Biochemist: How does a nanobody grip a site that mixes charged arginines, greasy aromatic rings and a glycine-rich loop offering mostly backbone? The target is a cupin type-2 domain-containing protein from Pseudomonadota.

Target sequence: MATPTRITPSEAAAAPLVGGRLSSRWFEGDGIEIRHYAPKGEDTQTPHDRDEFYFVISGSGTYIRAGERVRFGPGDMLFAAAGEDHRFVEFSGDFATWVLFYGPQKT

Starting nanobody: QVQLQESGGGLVQAGGSLRLSCAASGTIFIIASMGWYRQAPGKERELVASISSGGITDYADSVKGRFTISRDNAKNTVYLQMNSLKPEDTAVYYCAVVLNPLDDLDSAGAYWGQGTQVTVSS

Modelled complex:
Amino acid sequence: MATPTRITPSEAAAAPLVGGRLSSRWFEGDGIEIRHYAPKGEDTQTPHDRDEFYFVISGSGTYIRAGERVRFGPGDMLFAAAGEDHRFVEFSGDFATWVLFYGPQKT
Amino acid sequence: QVQLQESGGGLVQAGGSLRLSCAASGTIFIIASMGWYRQAPGKERELVASISSGGITDYADSVKGRFTISRDNAKNTVYLQMNSLKPEDTAVYYCAVVLNPLDDLDSAGAYWGQGTQVTVSS
């Protein structure tokens, strides 16, 4: 599917999560993947083998990266290195973020 | 590491029923999504049904109303109840899981079973 020139947070949030997905993919190119992620209740993610950048769209909460705790809000960029334990906790019901994965695909 | 074991396949007459099971074992925190794929000879593997950790299901159009996917989180097991089977349902059925809500069942982060044969005779 061709990547849209403009993807709004509302469009991303409204996209159906089919095929068992809990997040949606909006870009995939050589070494880069961008998704929209809006966990409800608990963030159950596990470490990936690629560097991750989060670009917070809405909401607030606590981000944990390798034991370090920080509060976040809209517009913040958050980082996790490949393999690092990280998760969102104590986040508001309207939390949503872009996620960018950078690096070789896990095998 | 996660390992998957399918069971419940076999030979059945058209109109009959089968129930597939797939148990996941190994180092498992929470399974984000589980699903069943099938591959008939000479055809590409296709998604039959999926179920998320929140219980949201999705089905291929060809099986809607006939197949039901369910999961037992305490046993890390996914089931596919297949009713009103047709010869066109003949295939090897594979279960697949992803542990991470940022992975898809059709991505490199998925774990796959070895497959179980379902044969529906006319």

Structural biologist: Each kind of surface calls for different chemistry. All structures and binding outcomes here come from computation, not experiment. Numbering runs sequentially along each chain, without an antibody scheme. Changes are always in the binder, made on the running best and compared with it.

Biochemist: Take Asn100 to Ala with Leu102 to Ser, in CDR3.

Structural biologist: That is predicted to bind far worse. Asn100 hydrogen-bonds to the target's Thr46 and His48, while Leu102 nestles against its Tyr37, His48, Val99 and Phe101. Alanine lacks the polar group and serine the greasy bulk, so either could be responsible. The variant cannot be placed reliably, leaving its contacts unknown.

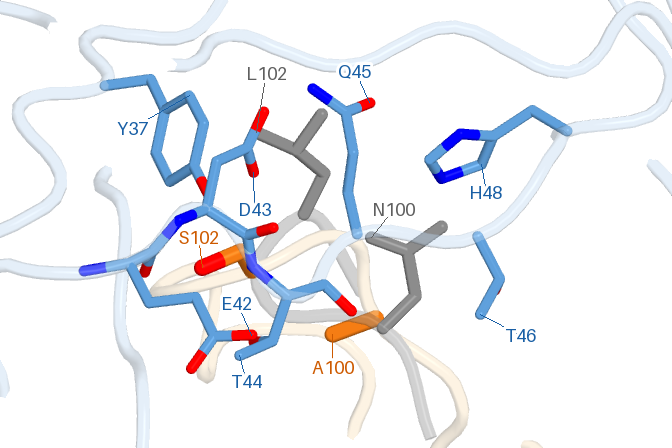
Asn100 to Ala and Leu102 to Ser, overlaid on the earlier pose near target Tyr37, Thr46 and His48, with old side chains gray, new ones orange and target residues blue. Each close-up shows one of several predicted models, with close polar atoms joined by dashes; some don't hold up in repeat predictions, and the text doesn't count them.

Biochemist: What about Ser50 to Val in CDR2, with Asp104 to Leu in CDR3?

Structural biologist: Predicted affinity is much lower, with no dependable pose. Ser50 hydrogen-bonds to the backbone of target Gly20, and Asp104 forms salt bridges with target Arg21, Arg25 and Arg35. Hydrocarbon side chains can do neither job.

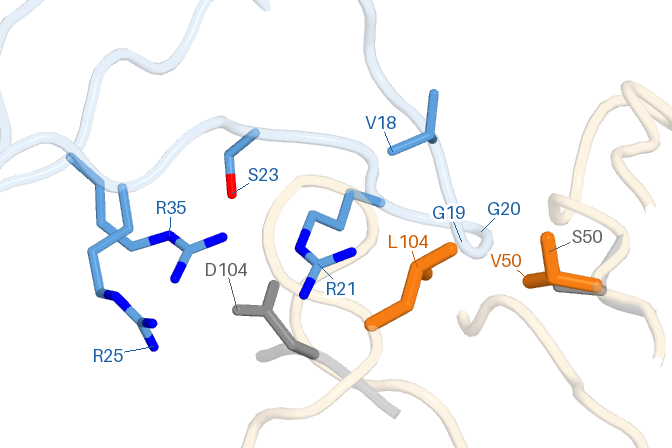
Ser50 to Val and Asp104 to Leu, overlaid on the earlier pose near target Gly20, Arg21, Arg25 and Arg35.

Biochemist: And Pro101 to Asn with Leu102 to Tyr?

Structural biologist: It ranks far worse. Pro101 rests against the target's Leu22, Tyr37, Thr44 and Gln45, and its backbone hydrogen-bonds to Ser23. Asparagine may loosen the loop, or tyrosine may crowd leucine's space, but the pose is too uncertain to tell.

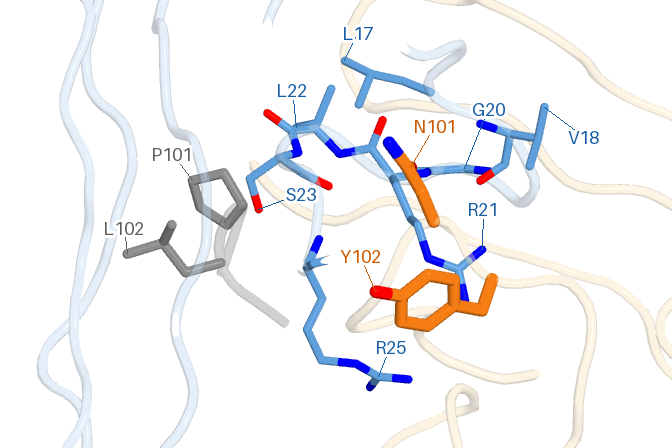
Pro101 to Asn and Leu102 to Tyr, overlaid on the earlier pose near target Leu22 and Ser23.

Biochemist: Ser33 to Ala in CDR1, with Ser52 to Thr in CDR2?

Structural biologist: This is predicted to improve binding, and both changes carry forward. Ala33 gives up serine's hydrogen bond to target Gly20 but still touches it. Thr52 settles against target Gly20 and Leu22, which serine only grazed, and the binder's framework Leu47 now meets target Gly19. A snugger fit may outweigh the lost bond, though neither change can take sole credit.

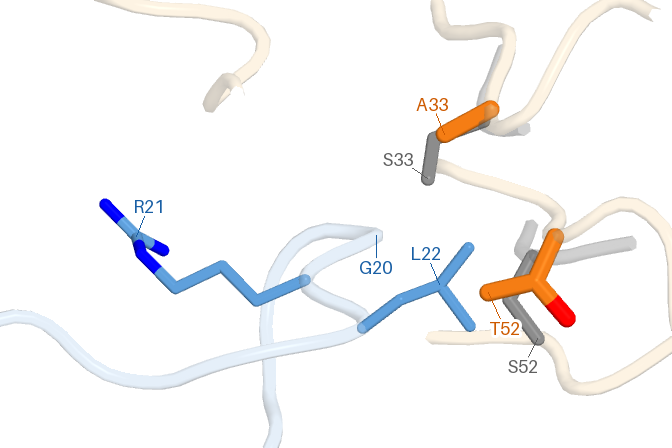
Ser33 to Ala and Ser52 to Thr beside target Gly20 and Leu22.

Biochemist: On that running best, Ser50 to Val with Pro101 to Val?

Structural biologist: It is predicted to impair binding severely, and no clear pose emerges. Valine is nonpolar, but supplies neither the hydroxyl that Ser50 offers target Gly20 nor the ring that restrains the backbone at Pro101.

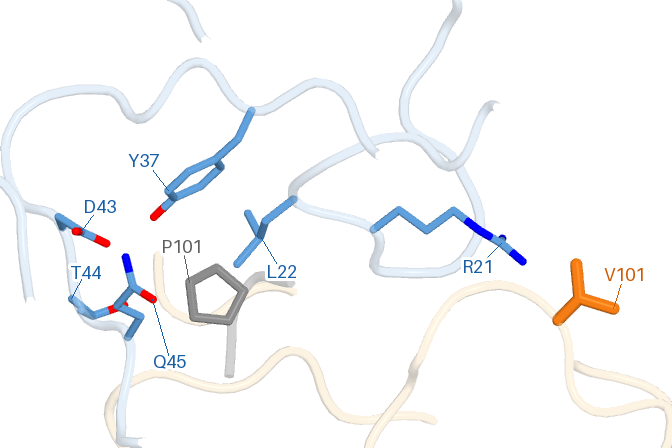
Pro101 to Val, overlaid on the earlier pose near target Leu22 and Tyr37.

Biochemist: Asp58 to Tyr in CDR2, with Pro101 to Ala?

Structural biologist: The pair ranks much worse, and its placement is unresolved. Asp58 touches target Val18 and hydrogen-bonds to the Gly19 backbone, where a bulky ring may fit poorly. Alanine would also cover less surface than proline.

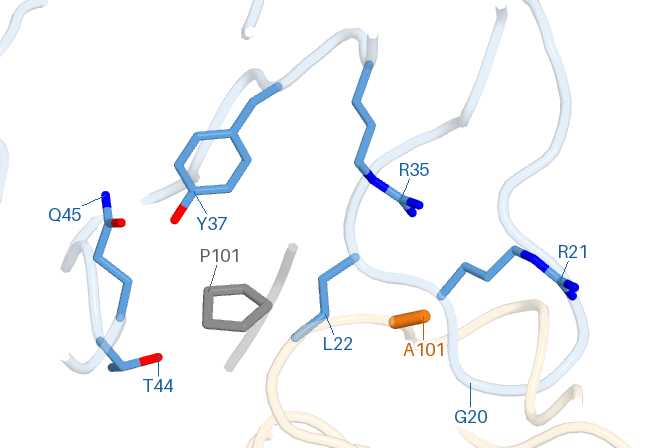
Pro101 to Ala, overlaid on the earlier pose near target Leu22 and Tyr37.

Biochemist: How do Pro101 to Thr and Leu102 to Ser fare?

Structural biologist: They are predicted to diminish binding sharply, leaving no trustworthy pose. Both original residues lie against target Tyr37, and small polar replacements probably shield that ring less well.

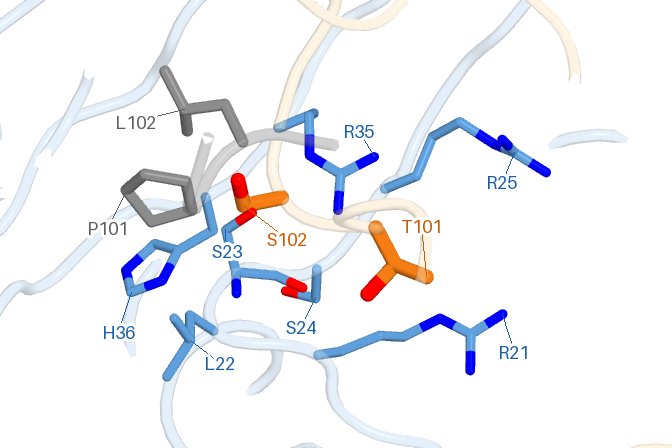
Pro101 to Thr and Leu102 to Ser, overlaid on the earlier pose near target Leu22, Ser23 and Arg35.

Biochemist: Asp58 to Glu with Pro101 to Arg?

Structural biologist: Predicted affinity is far lower, and the docking is uncertain. Glutamate keeps the charge but may overshoot target Gly19. Arginine swaps proline's compact ring for a long cation near an already positive patch.

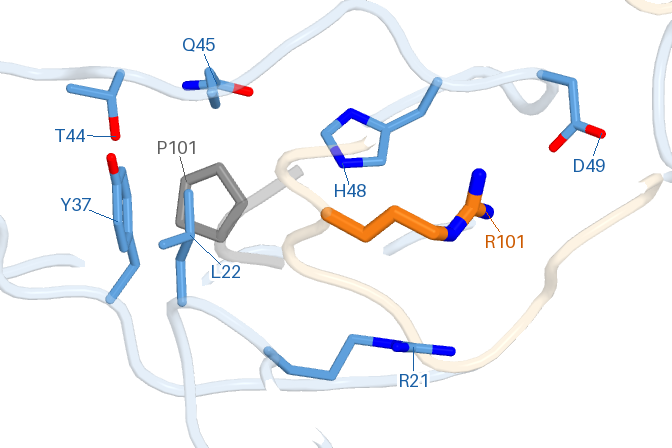
Pro101 to Arg among target Arg21, Leu22, Tyr37 and Gln45.

Biochemist: Asp104 to Asn with Gly109 to Leu, both in CDR3?

Structural biologist: That is predicted to bind much worse, without a settled pose. Asparagine keeps the size but loses the charge that pairs with the target's arginines. Gly109 only brushes target Gln105, yet leucine there could distort the loop, so charge is not isolated as the cause.

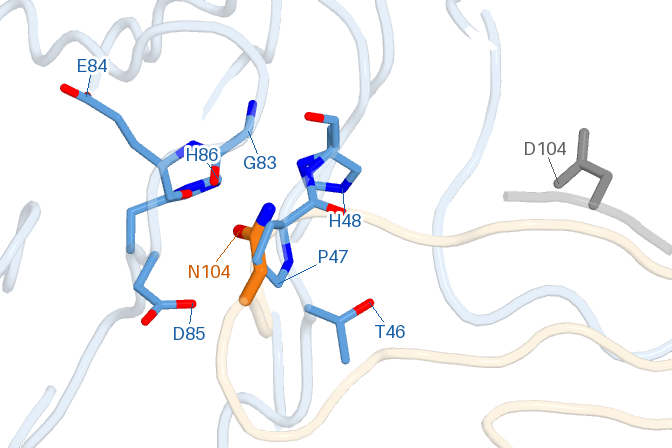
Asp104 to Asn, overlaid on the earlier pose near target His48, Glu84 and His86.

Biochemist: Ile30 to Thr in CDR1, with Ser50 to Gly?

Structural biologist: It ranks far worse and cannot be positioned with confidence. Threonine offers less hydrocarbon where Ile30 leans on target Thr44, and glycine removes the hydroxyl that reaches target Gly20. Either loss could matter.

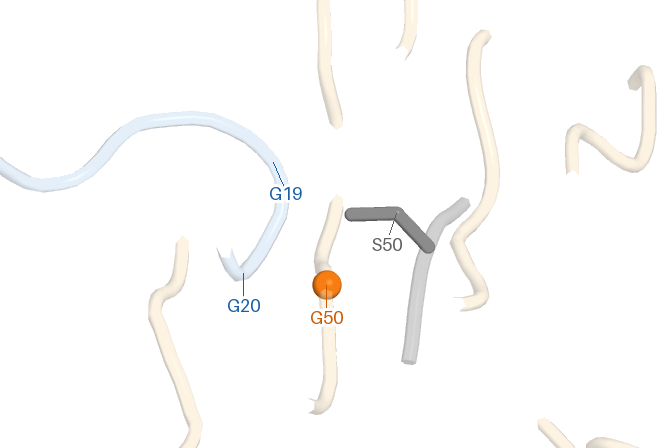
Ser50 to Gly beside target Gly19 and Gly20.

Biochemist: Phe29 to Asp in CDR1, with Asn100 to Ser?

Structural biologist: This is predicted to boost binding and becomes the running best. Position 29 has no consistent target partner before or after. Ser100 keeps the hydrogen bond to target His48 but gives up asparagine's contacts with Gln45 and Thr46, and the binder's Pro101 loses touch with target Thr44. The contacts do not explain the gain, and either change could supply it.

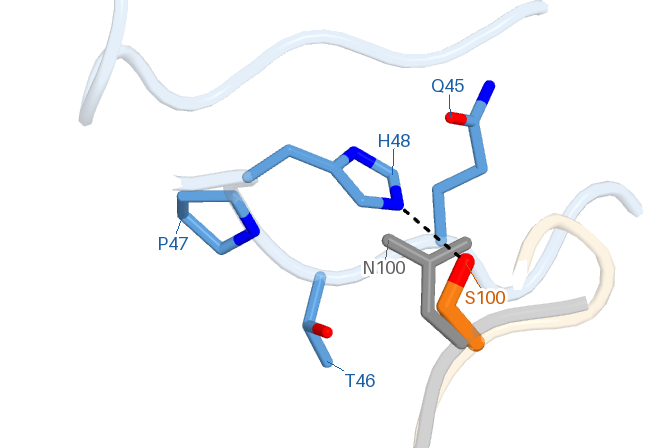
Asn100 to Ser beside target Gln45, Thr46 and His48.

Biochemist: Building on that, Pro101 to Leu with Leu102 to Phe?

Structural biologist: It is predicted to impair binding heavily, with no reliable pose. Both replacements are hydrophobic but larger, which suggests that the space around target Tyr37 demands shape as well as greasiness.

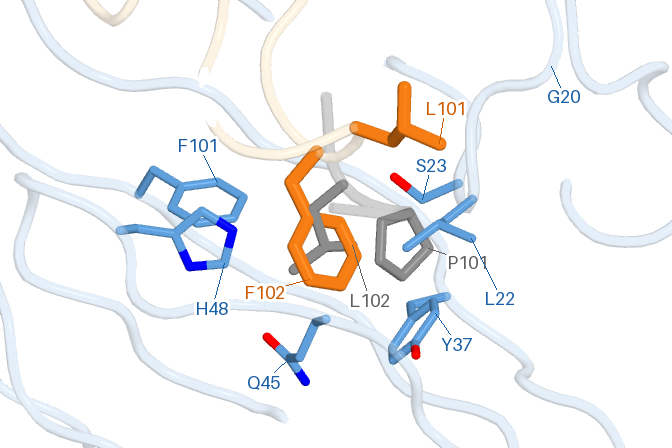
Pro101 to Leu and Leu102 to Phe among target Leu22, Tyr37, His48 and Phe101.

Biochemist: Ile30 to Phe with Asp58 to Phe?

Structural biologist: Predicted affinity is much lower, and the arrangement is unclear. One ring may be too bulky beside target Thr44, while the other cannot reproduce aspartate's hydrogen bond to target Gly19.

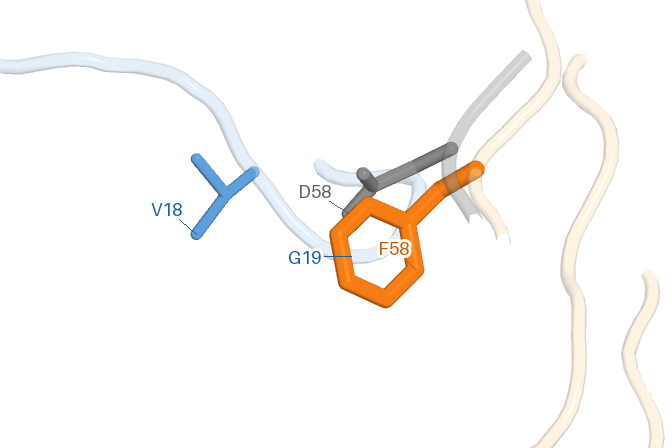
Asp58 to Phe beside target Val18 and Gly19.

Biochemist: Ser50 to Gly, with Leu99 to Arg in CDR3?

Structural biologist: That ranks much worse, with no firm placement. Leu99 only skims target Thr44 and Thr46, so the missing Ser50 hydroxyl is a plausible cause, though arginine could also unsettle CDR3.

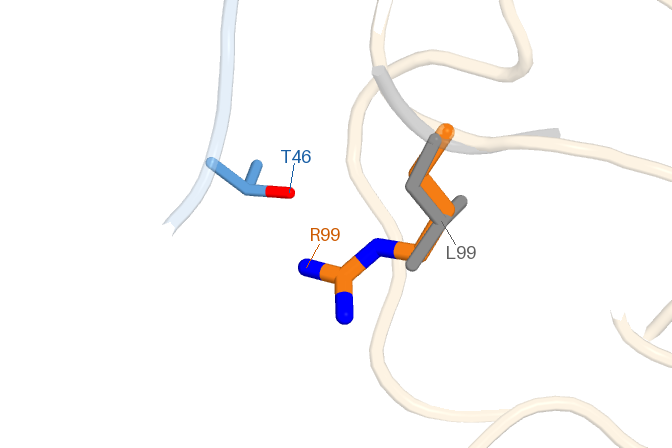
Leu99 to Arg beside target Thr46.

Biochemist: Asp104 to Glu with Asp106 to Tyr, in CDR3?

Structural biologist: These are predicted to diminish binding greatly, and the pose is doubtful. Tyrosine cannot keep Asp106's salt bridge to target Arg21. Glutamate stays negative, but its extra length may misalign it within the arginine cluster.

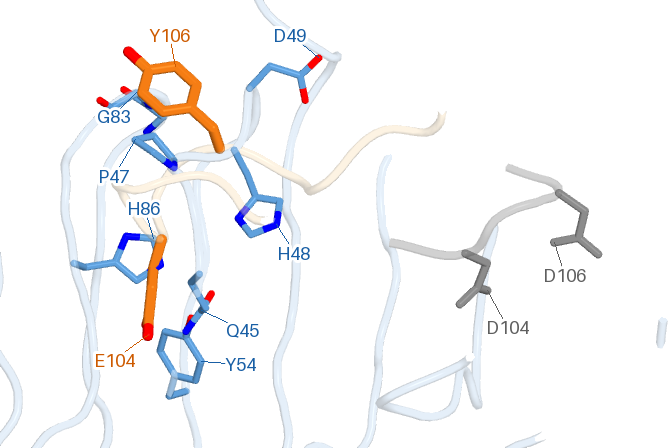
Asp104 to Glu and Asp106 to Tyr, overlaid on the earlier pose near target His48, Tyr54 and His86.

Biochemist: Leu102 to Ile with Asp106 to Ile?

Structural biologist: The variant is predicted to bind far worse and finds no convincing pose. Position 106 again loses the charge facing target Arg21. Isoleucine also branches closer to the backbone than leucine, which might disturb the backbone hydrogen bond from position 102 to target Arg35.

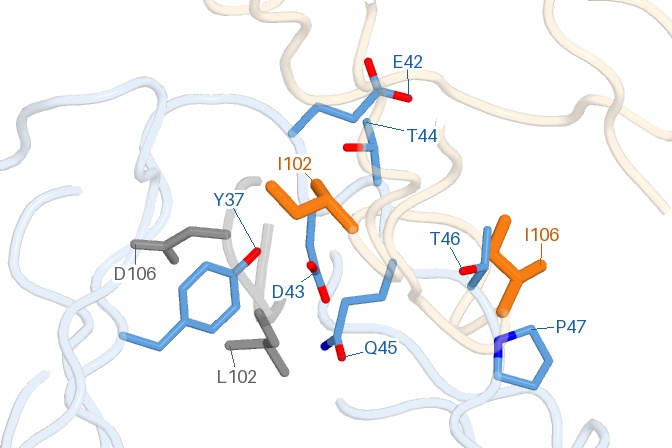
Leu102 to Ile and Asp106 to Ile, overlaid on the earlier pose near target Tyr37, Thr44 and Gln45.

Biochemist: Ile30 to Leu with Ser50 to Thr?

Structural biologist: It ranks about the same, so the running best stands. Leu30 still meets target Thr44. Thr50 keeps the hydrogen bond to target Gly20 and nestles against it, while the binder's Leu47 loses target Gly19. With the valine and glycine variants, this suggests a hydroxyl matters at position 50, although those all carried other changes.

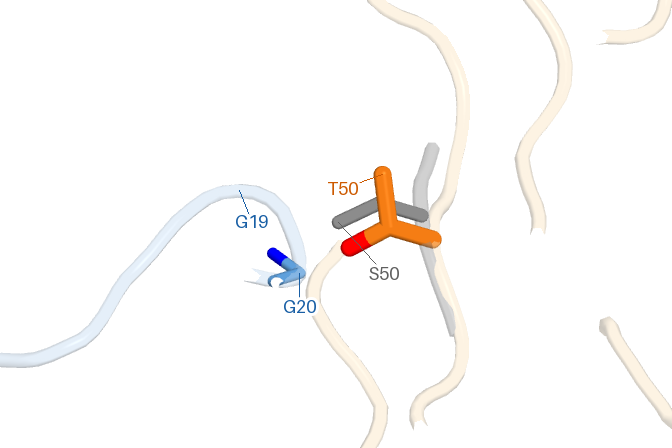
Ser50 to Thr beside target Gly19 and Gly20.

Biochemist: Ser53 to Tyr in CDR2, with Ala108 to Gly in CDR3?

Structural biologist: Predicted affinity is essentially unchanged, and neither is kept. Ser53 hardly reaches target Leu22, tyrosine finds no lasting partner, and position 108 has none either way. The binder's Leu47 again slips off target Gly19, apparently at little cost.

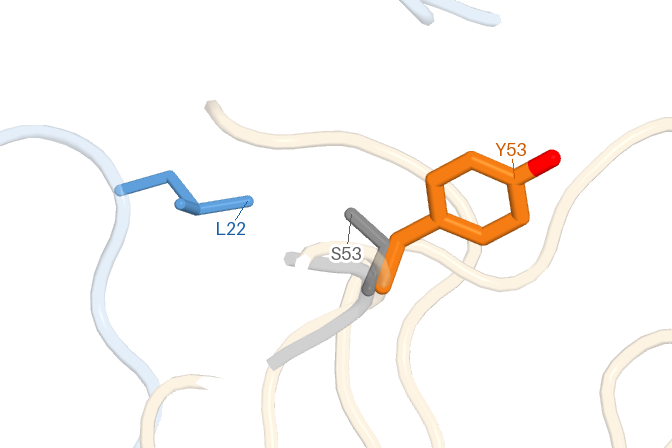
Ser53 to Tyr near target Leu22.

Biochemist: Ser53 to Arg with Ile56 to Thr, both in CDR2?

Structural biologist: That ranks about level, so neither carries forward. Arg53 only grazes target Thr44, position 56 stays unengaged, and the Leu47 contact is again absent. These positions seem peripheral enough to tolerate quite different chemistry.

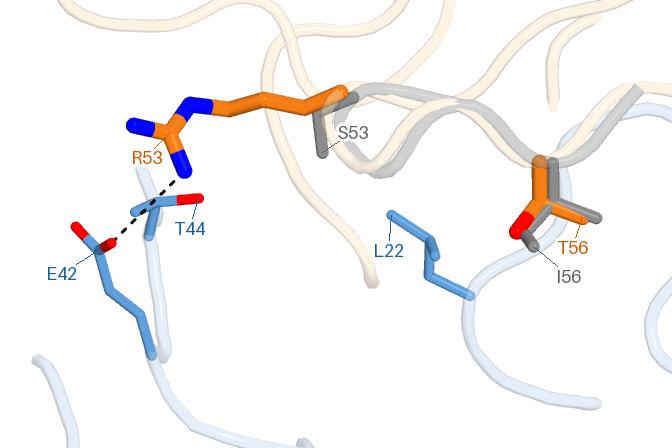
Ser53 to Arg and Ile56 to Thr near target Leu22, Glu42 and Thr44.

Biochemist: Which design is best overall?

Structural biologist: The one combining Phe29 to Asp, Ser33 to Ala, Ser52 to Thr and Asn100 to Ser. It is predicted to bind far better than the start, with a moderately confident interface.

Final nanobody: QVQLQESGGGLVQAGGSLRLSCAASGTIDIIAAMGWYRQAPGKERELVASITSGGITDYADSVKGRFTISRDNAKNTVYLQMNSLKPEDTAVYYCAVVLSPLDDLDSAGAYWGQGTQVTVSS

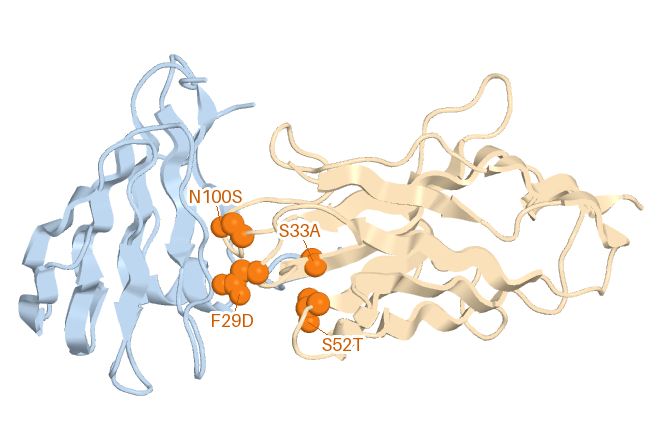
The final complex, target pale blue and binder pale orange, with side chains that differ from the start as orange spheres.

Biochemist: So what does this target want from a binder?

Structural biologist: The predictions favor a CDR3 with a small hydrogen-bonding residue at 100 for the target's His48, Pro101 and Leu102 fitted around its Tyr37, and Asp104 and Asp106 facing its arginines. Along the target's glycine-rich loop, they favor Ala33 with Thr52, serine or threonine at 50, and Asp58. Isoleucine or leucine suits position 30, beside target Thr44.

Because changes come in pairs, individual roles remain inferences. The pattern argues against reshaping the binder's Pro101 and Leu102, removing the hydroxyl at 50, or neutralizing or lengthening the aspartates that meet the target.